The starting design is a nanobody of 118 residues, set against a partly helical face of a DUF771 domain-containing protein from Listeria booriae. Every structure here is computed, and every outcome reflects how a prediction model scores the variant's interface, so nothing has been measured.

Target sequence: MIEVKIPIPEDFVLIPKEAYEGLMNAQLEGKWWKMSDLKAHTNLSKEVLESKILLRPRFKQVLDVNCGGFVKYPTGKGSHWLFLASEMTKFLNDYFPQIFAEK

Starting nanobody: QVQLVESGGGLVQAGGSLRLSCAASGSISSFFRMGWYRQAPGKERELVAAILTSSGLTYYADSVKGRFTISRDNAKNTVYLQMNSLKPEDTAVYYCAARYYSSLENYWGQGTQVTVSS

Predicted structure:
């Protein structure tokens, strides 16, 4: 058995892979995204996100916080989109391919 | 197929409390939401409270805010509705509901009667 010592640069830490994955998931816990965050995450325009997902009645009844979901829909001037990041990510992972596979 | 079994309903005087339980069986790992609906005679079924299974985010109808509390025991796959300061208007059949990510429709329990006397 060969024992190797590798120095860790000051900017770096060693963590197990599972701990790293847990930290990445925890970044989303409790975080509310604005529309700009959702656009950055998906690489889609606001118009596409709205037309394909957010403003479809079928999805609105699941997503809207007023229907027990996790998306705050704007209600008028000065009201902005907010998305619970952890739930939105999970929803997109499960539904995104199906949404865009439809014509 | 998942089964939802409600318990804890009954007759109570106004101002009293009840705790409803909903035990889920079968494969529930893909639920995204569990919650409670109620239906009074002659009225439509309405969402009362819900909890998202991953984040724990809760929802309450305006008529029950501050009086009802939803909670979940992940180890038991059970959702609770603590109902305090009950009013005659809360009289209804209470239904447990669960919604999978793979379906936008609820699975329903058979319901439990809650009756609040004045």
């Amino acid at each position: 058995m060969i024992e190797v010592k590798i120095p860790i640069p000051e900017d770096f830490v060693l963590i197990p892979k599972e701990a790293y994955e847990g930290l990445m998931n925890a970044q989303l816990e409790g975080k509310w995204w604005k529309m700009s965050d959702l656009k950055a995450h998906t690489n889609l325009s606001k118009e596409v996100l709205e037309s394909k997902i957010l403003l479809r009645p079928r999805f609105k009844q699941v997503l809207d916080v007023n229907c027990g979901g996790f998306v705050k829909y704007p209600t008028g001037k000065g009201s902005h989109w907010l998305f619970l990041a952890s739930e939105m990510t999970k929803f997109l992972n499960d539904y995104f391919p199906q949404i865009f596979a439809e014509k | 197929q998942v089964q939802l079994v409600e318990s804890g309903g009954g007759l109570v005087q106004a101002g009293g409390s009840l705790r409803l339980s909903c035990a889920a069986s079968g494969s529930i790992s893909s639920f995204f939401r569990m919650g409670w609906y109620r239906q009074a005679p002659g009225k439509e079924r309405e969402l009362v409270a819900a909890i998202l299974t991953s984040s724990g985010l809760t929802y309450y109808a305006d008529s029950v805010k501050g009086r009802f509390t939803i909670s979940r025991d992940n180890a038991k796959n059970t959702v609770y509705l603590q109902m305090n300061s009950l009013k005659p208007e809360d009289t209804a059949v209470y239904y447990c509901a669960a919604r999978y990510y793979s379906s936008l429709e609820n699975y329903w329990g058979q319901g439990t009667q809650v009756t609040v006397s004045s």

Numbering is sequential along each chain and follows no antibody scheme. The nanobody's CDR3 lies against helical residues, with its Leu104 touching the target's Arg58, Phe59, Val62 and Tyr95, and its Tyr101 reaching Glu87, Lys90 and Asp94. From CDR1, Phe32 meets the target's Val62 and Phe70, while Arg33 hydrogen-bonds to the backbone of Cys67. CDR2 stretches from the target's Glu87 to the loop holding Asn66 and Gly68. Each step makes replacements in the running best, initially this design, and is compared with it.

The first step combines p.Tyr59Ser in CDR2 with p.Tyr101Asn in CDR3, and it ranks lower. The model cannot place this variant reliably, so only the old contacts are informative. The binder's Tyr59 lay against the target's Asn66 and Gly68, while its Tyr101 hydrogen-bonded to Glu87 and leaned on Lys90 and Asp94. Shrinking both rings may remove too much contact surface at once.

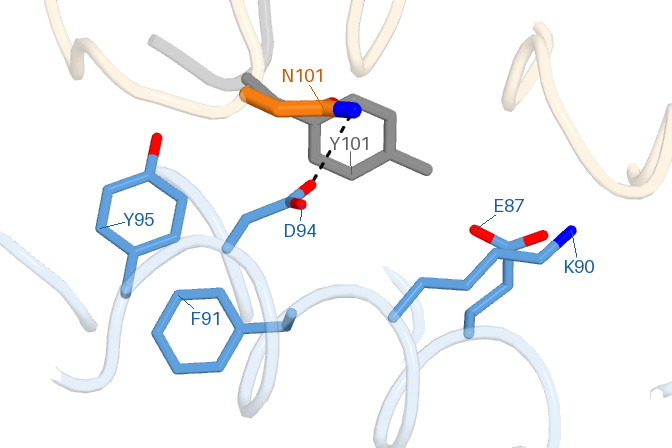
A close-up of p.Tyr101Asn near Glu87, Lys90 and Asp94, with the old side chain gray, the new one orange and the target's residues blue. These views use one predicted model apiece and draw its polar contacts as dashes; the description keeps to bonds found in a majority of the models.

Next come p.Ser55Arg and p.Leu104Tyr, a pair that is inferior by the score. Again no dependable binding position emerges. The binder's small Ser55 had hydrogen-bonded to the target's Glu87, and its Leu104 had nestled among Arg58, Phe59, Val62 and Tyr95. Both replacements are bulkier, and either could upset a close fit.

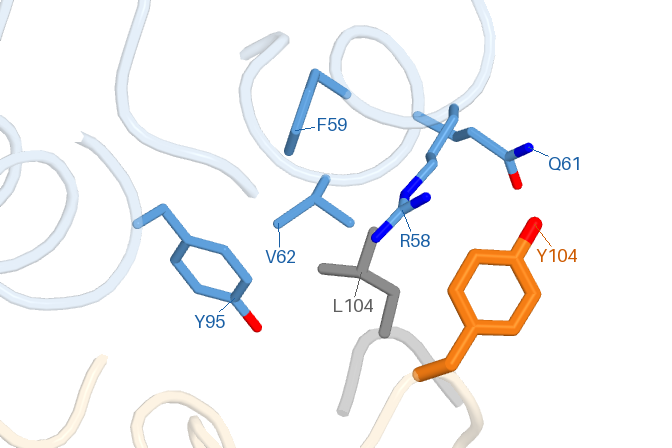
The p.Leu104Tyr replacement, with the variant laid onto the earlier design's pose beside target Arg58, Phe59, Val62 and Tyr95.

With p.Leu52Pro and p.Leu104Val, the design ranks lower, and its placement is uncertain. The binder's Leu52 had rested on the target's Phe70 and Glu87, and proline there may strain the CDR2 backbone. Valine is hydrophobic but shorter than Leu104. That position has now failed to gain from a larger or a smaller residue, though each time alongside another change.

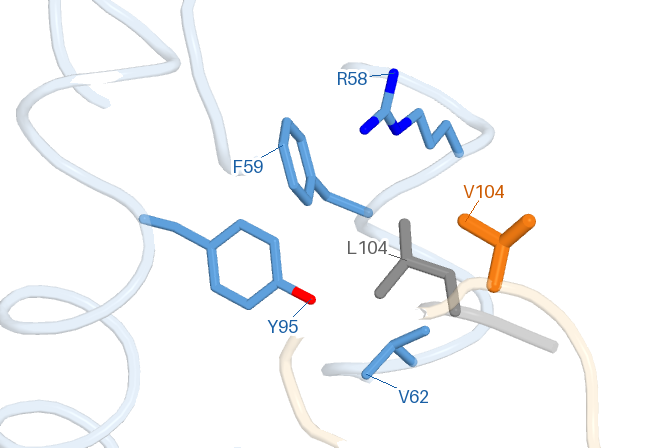
The p.Leu104Val replacement, superimposed on the earlier pose near target Arg58, Phe59, Val62 and Tyr95.

Two CDR3 replacements, p.Arg99Leu and p.Tyr101Trp, give a variant that is superior by the score. Leucine keeps the contact with the target's Val62, offering that nonpolar residue an uncharged neighbor. Tryptophan gives up tyrosine's hydrogen bond to Glu87 but spreads over the target's Phe91 and Tyr95 as well as Lys90 and Asp94. The binder's Phe32 slips off Val62. A more hydrophobic fit may explain the gain, and both replacements enter the running best.

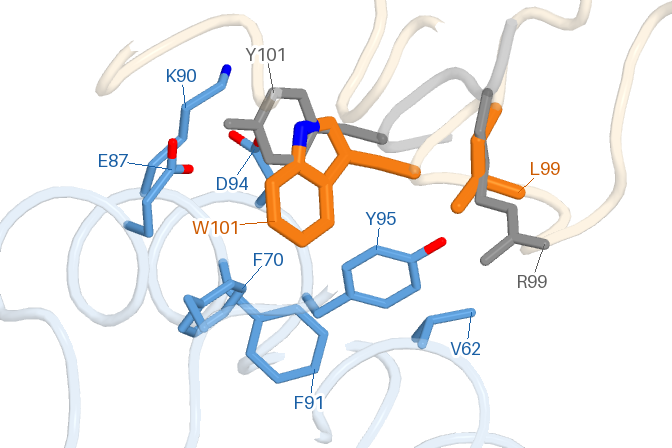
The p.Tyr101Trp and p.Arg99Leu replacements with target Val62, Lys90, Phe91, Asp94 and Tyr95.

The step with p.Tyr100Arg and p.Trp101Gly comes out level by the score. The binder's Tyr100 only grazed the target's Tyr95, and arginine finds no lasting partner. Glycine surrenders nearly all of tryptophan's contacts, while the binder's Ser103 gains a backbone hydrogen bond to the target's Arg58. The contacts do not explain why so large a loss costs nothing, but evidently the ring is dispensable in this setting. Neither replacement is kept.

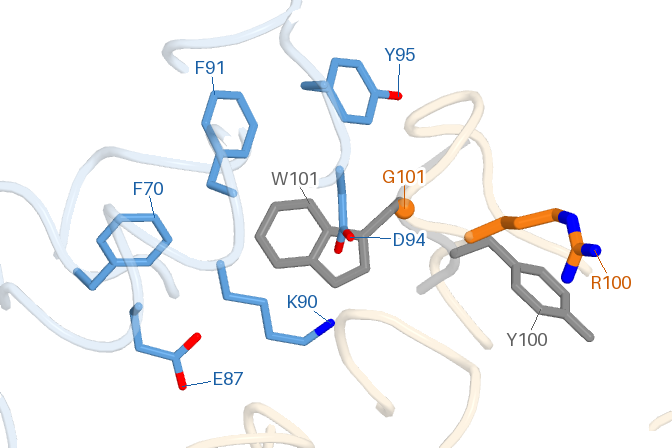
The p.Trp101Gly and p.Tyr100Arg replacements near target Lys90, Phe91, Asp94 and Tyr95.

Pairing p.Ser54Arg in CDR2 with p.Ser102Gly in CDR3 ranks far higher. Where Ser54 simply touched the target's Lys90, arginine adds a salt bridge with Glu87 and a hydrogen bond to the backbone of Ser86, despite the like charge of Lys90 nearby. Ser102 only brushed the target's Tyr95 and Gln98, whereas glycine hydrogen-bonds to both through its backbone.

The binder's Tyr100 and Ser103 also gain backbone bonds to Tyr95, and its Phe32 returns to Val62. Glycine's flexibility may let the loop settle closer, though its share cannot be separated from arginine's. Both are carried forward.

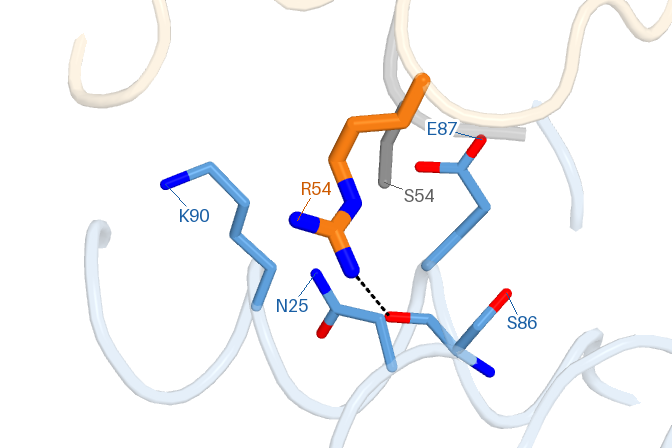
The p.Ser54Arg replacement beside target Ser86, Glu87 and Lys90.

A double move to phenylalanine, p.Tyr100Phe and p.Trp101Phe, is far inferior by the score. The binder's position 100 keeps its backbone bond to the target's Tyr95, but Phe101 touches only Asp94, losing Lys90, Phe91 and Tyr95. The binder's Gly102 drops its bond to Tyr95, and its Leu52 and Leu57 leave Phe70, although Arg33 and Leu47 find new contacts. Since glycine was tolerated at 101 earlier, this wider shift may matter more than ring size.

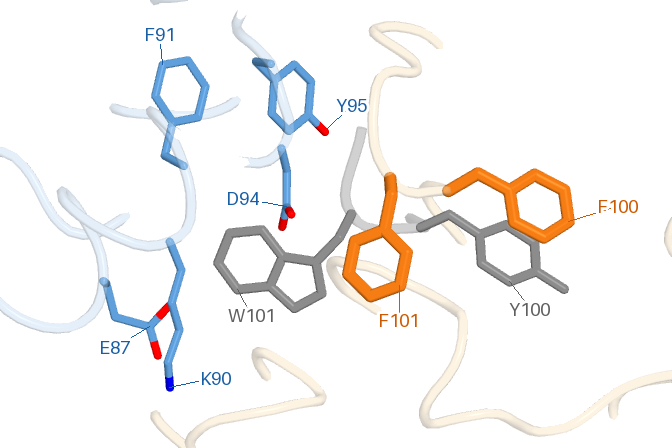
The p.Trp101Phe and p.Tyr100Phe replacements with target Lys90, Phe91, Asp94 and Tyr95.

The variant carrying p.Leu52Asn and p.Trp101Glu ranks far lower, and the model finds no arrangement it trusts. Asparagine puts a polar group where the binder's leucine met the target's Phe70. Glutamate brings negative charge to a site flanked by the target's acidic Glu87 and Asp94, a plausible penalty even with Lys90 close by.

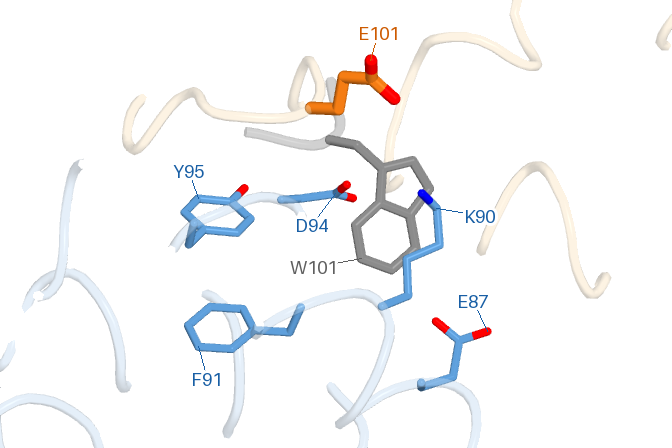
The p.Trp101Glu replacement near target Glu87, Lys90, Phe91 and Asp94.

Another step tries p.Arg33Tyr with p.Leu99Ile and is far inferior by the score. How this variant would sit is unresolved. The binder's Arg33 had hydrogen-bonded to the backbone of the target's Cys67 and Gly68, and tyrosine cannot match arginine's several donors. Isoleucine looks milder, but its branch near the backbone could alter the fit against the target's Val62.

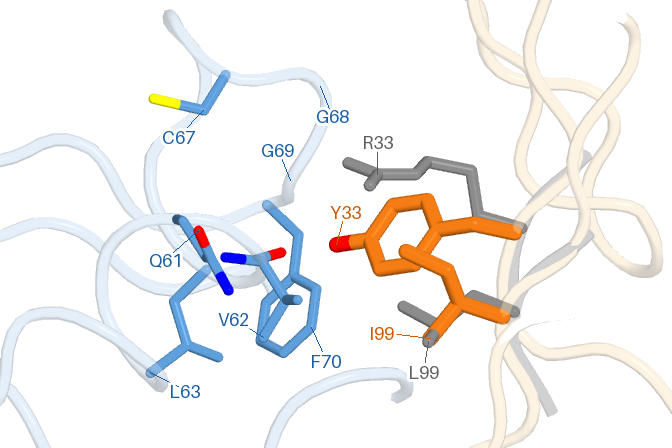
The p.Arg33Tyr and p.Leu99Ile replacements, laid onto the earlier pose near target Val62, Cys67 and Gly68.

When p.Leu52Glu accompanies p.Trp101Glu, the design ranks far lower, again without a reliable placement. Both of the binder's new acids would lie near the target's Glu87, in place of side chains that covered Phe70 and Phe91. Repulsion and lost hydrophobic contact are both plausible causes.

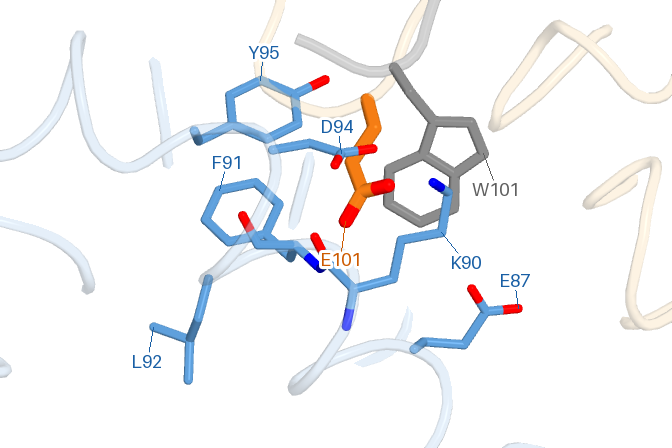
The p.Trp101Glu replacement, overlaid on the earlier pose among target Glu87, Lys90, Phe91 and Asp94.

Combining p.Leu52Pro with p.Gly102Ser proves far inferior by the score, and the model cannot settle on a complex. Restoring serine may disturb the backbone bonds that the binder's Gly102 made to the target's Tyr95 and Gln98. Yet the starting design held its position with Ser102, while both variants with Pro52 lack a clear one, which casts suspicion on the proline.

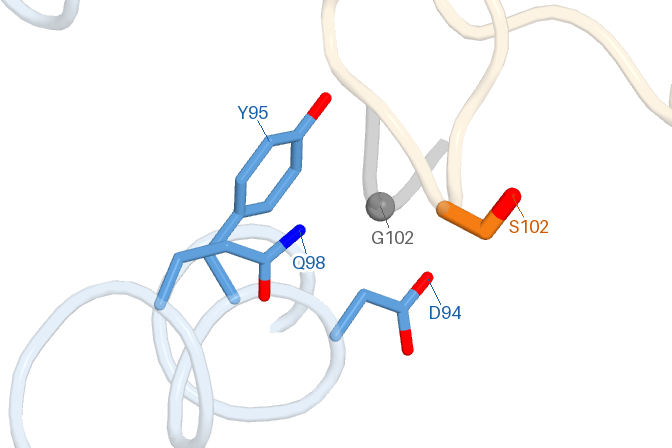
The p.Gly102Ser replacement, superimposed on the earlier pose beside target Asp94, Tyr95 and Gln98.

Within CDR2, p.Leu57Phe and p.Tyr59Ser together rank lower. Phenylalanine trades leucine's contact with the target's Phe70 for the target's Trp32 and Leu84. Serine only skims Val65 and Gly68, where tyrosine had lain along the target loop and hydrogen-bonded to the backbone of Asn66. The binder's Trp101 also loses Phe91, and its Glu105 loses a salt bridge with Arg58. New contacts from the binder's Arg33 and Leu47 apparently fail to compensate.

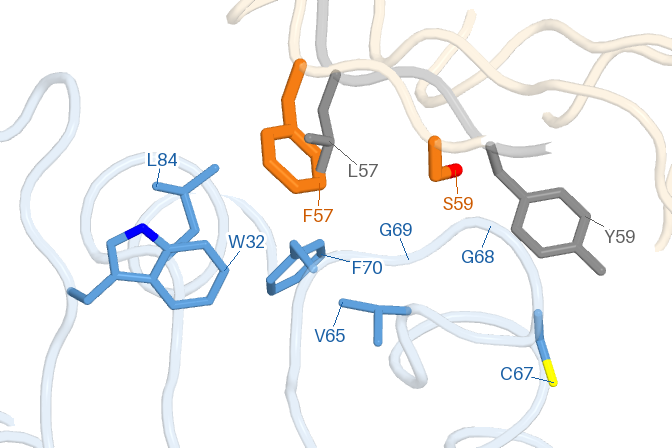
The p.Leu57Phe and p.Tyr59Ser replacements with target Trp32, Val65, Gly68, Phe70 and Leu84.

The acidic pair p.Arg54Asp and p.Tyr100Glu is inferior by the score. Aspartate replaces arginine's salt bridge with a like charge next to the target's Glu87, and the contacts with Ser86 and Lys90 vanish. The binder's Glu100 keeps the backbone bond to the target's Tyr95, while its Glu105 parts from Arg58. The charge reversal at 54 is the more evident suspect.

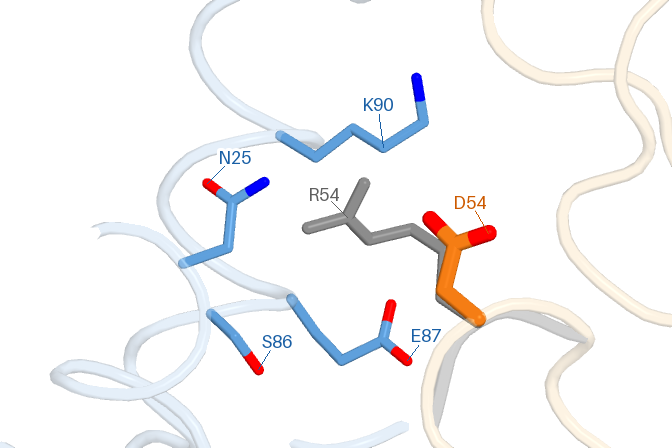
The p.Arg54Asp replacement beside target Ser86, Glu87 and Lys90.

With p.Phe32Met in CDR1 and p.Ser55Asn in CDR2, the design ranks higher. Flexible, nonpolar methionine retains the target's Val62, Phe70 and Tyr95 but loses Phe91. Asparagine gives up serine's hydrogen bonds to the target's Glu87 and touches the surface only lightly, and the binder's Leu52 leaves Glu87 too. Meanwhile the binder's Arg33 moves its hydrogen bonds from the backbone of Cys67 and Gly68 to that of Gln61 and Val62. That reseating may help, but the contacts offer no clear explanation. Both replacements join the running best.

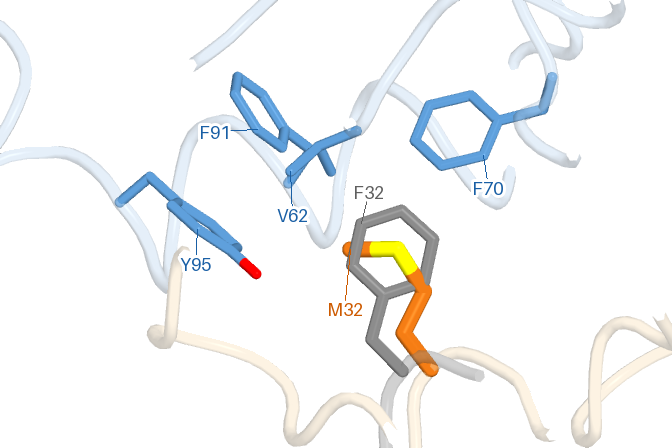
The p.Phe32Met replacement among target Val62, Phe70, Phe91 and Tyr95.

The step making p.Leu52His and p.Tyr59Gly is inferior by the score. The binder's Leu52 now makes only glancing contact, and histidine does more, hydrogen-bonding to the backbone of the target's Gly68 and resting on Gly69. The binder's Arg33 also regains its bond to Gly68. Glycine, however, abandons tyrosine's hold on Asn66 and Gly68. That loss may outweigh the gains, in keeping with both earlier steps that removed this ring.

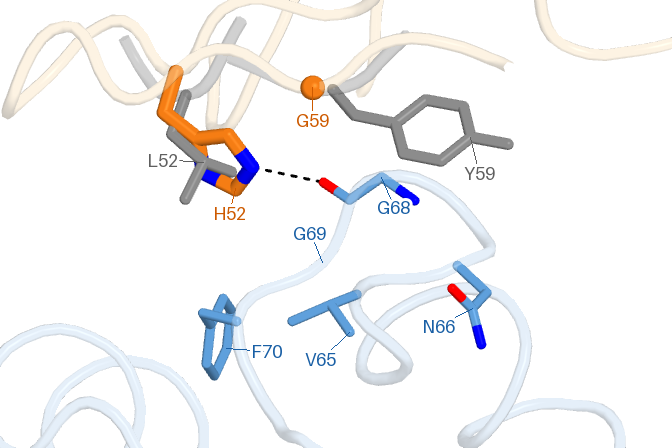
The p.Leu52His and p.Tyr59Gly replacements along target Asn66, Gly68, Gly69 and Phe70.

Introducing p.Arg54Pro and p.Gly102Asp leaves the design ranking far lower, with no trustworthy placement. Proline cannot reproduce arginine's salt bridge to the target's Glu87 and restricts the CDR2 backbone. Aspartate adds bulk and charge where the binder's glycine bonded to Tyr95 and Gln98, near the target's acidic Asp94.

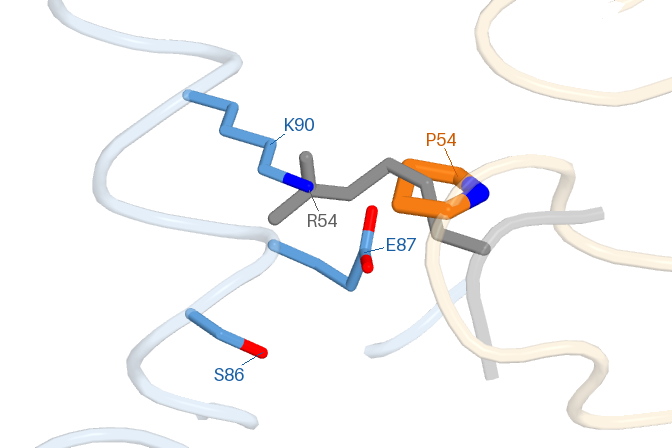
The p.Arg54Pro replacement, with target Ser86, Glu87 and Lys90.

A variant with p.Ala50Pro and p.Gly102Asp is far inferior by the score. Proline presses against the target's Gly68, which alanine only brushed, and the binder's Tyr59 shifts from Asn66 to Val65. Aspartate keeps the backbone bond to the target's Tyr95 but loses the one to Gln98, and the binder's Met32 leaves Tyr95. Both parts of the interface are disturbed, so either replacement could be responsible.

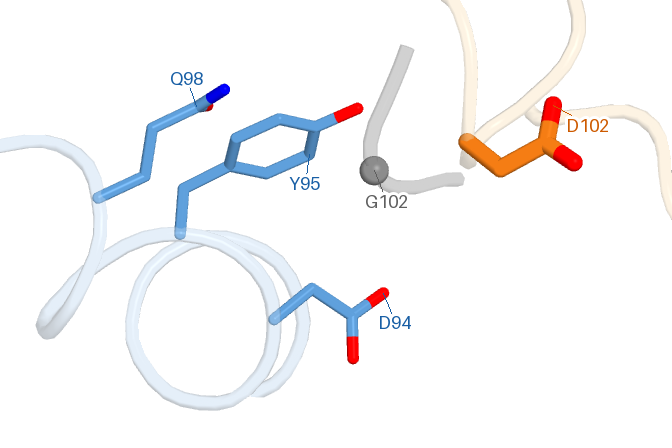
The p.Gly102Asp replacement near target Asp94, Tyr95 and Gln98.

The best design overall carries p.Phe32Met, p.Ser54Arg, p.Ser55Asn, p.Arg99Leu, p.Tyr101Trp and p.Ser102Gly. It ranks far higher than the start, and its interface is predicted with confidence.

Final nanobody: QVQLVESGGGLVQAGGSLRLSCAASGSISSFMRMGWYRQAPGKERELVAAILTRNGLTYYADSVKGRFTISRDNAKNTVYLQMNSLKPEDTAVYYCAALYWGSLENYWGQGTQVTVSS

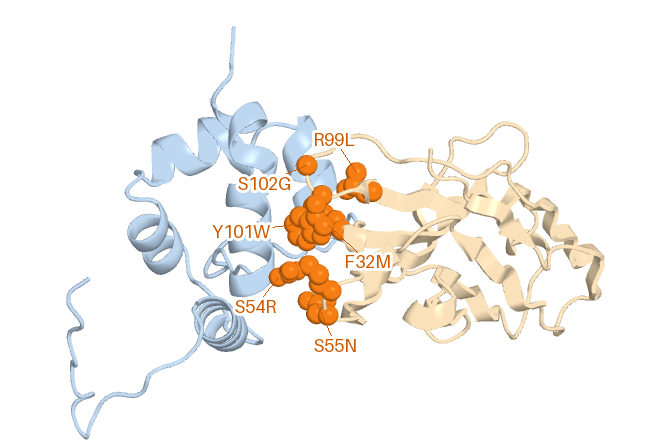
The whole final complex, with the target pale blue, the binder pale orange and side chains that differ from the start as orange spheres.

For this target, the predictions favor nonpolar cover over Val62, Phe70, Phe59 and Tyr95, supplied by the binder's Met32, Leu99 and Leu104. They favor a CDR3 whose backbone can hydrogen-bond to the target's Tyr95 and Gln98, with glycine at binder position 102. Tryptophan at 101 covers the target's Lys90, Phe91 and Asp94, although one variant did as well without it.

Around that core, the favored binder pairs Arg54 with the target's Glu87 and Glu105 with its Arg58. It offers Arg33 as a donor to the backbone of the target's Gln61 and Val62, and keeps the ring of Tyr59 against Asn66 and Gly68, with framework Leu47 touching Cys67.

The predictions disfavor acids at binder positions 52, 54, 101 and 102, near the target's Glu87 and Asp94, along with prolines at 50, 52 and 54 and small residues at 59. No variant that replaced the binder's Leu52 or Leu104 ranked higher either. Because every step changed two residues, these preferences are inferences, strongest where several different pairings agree.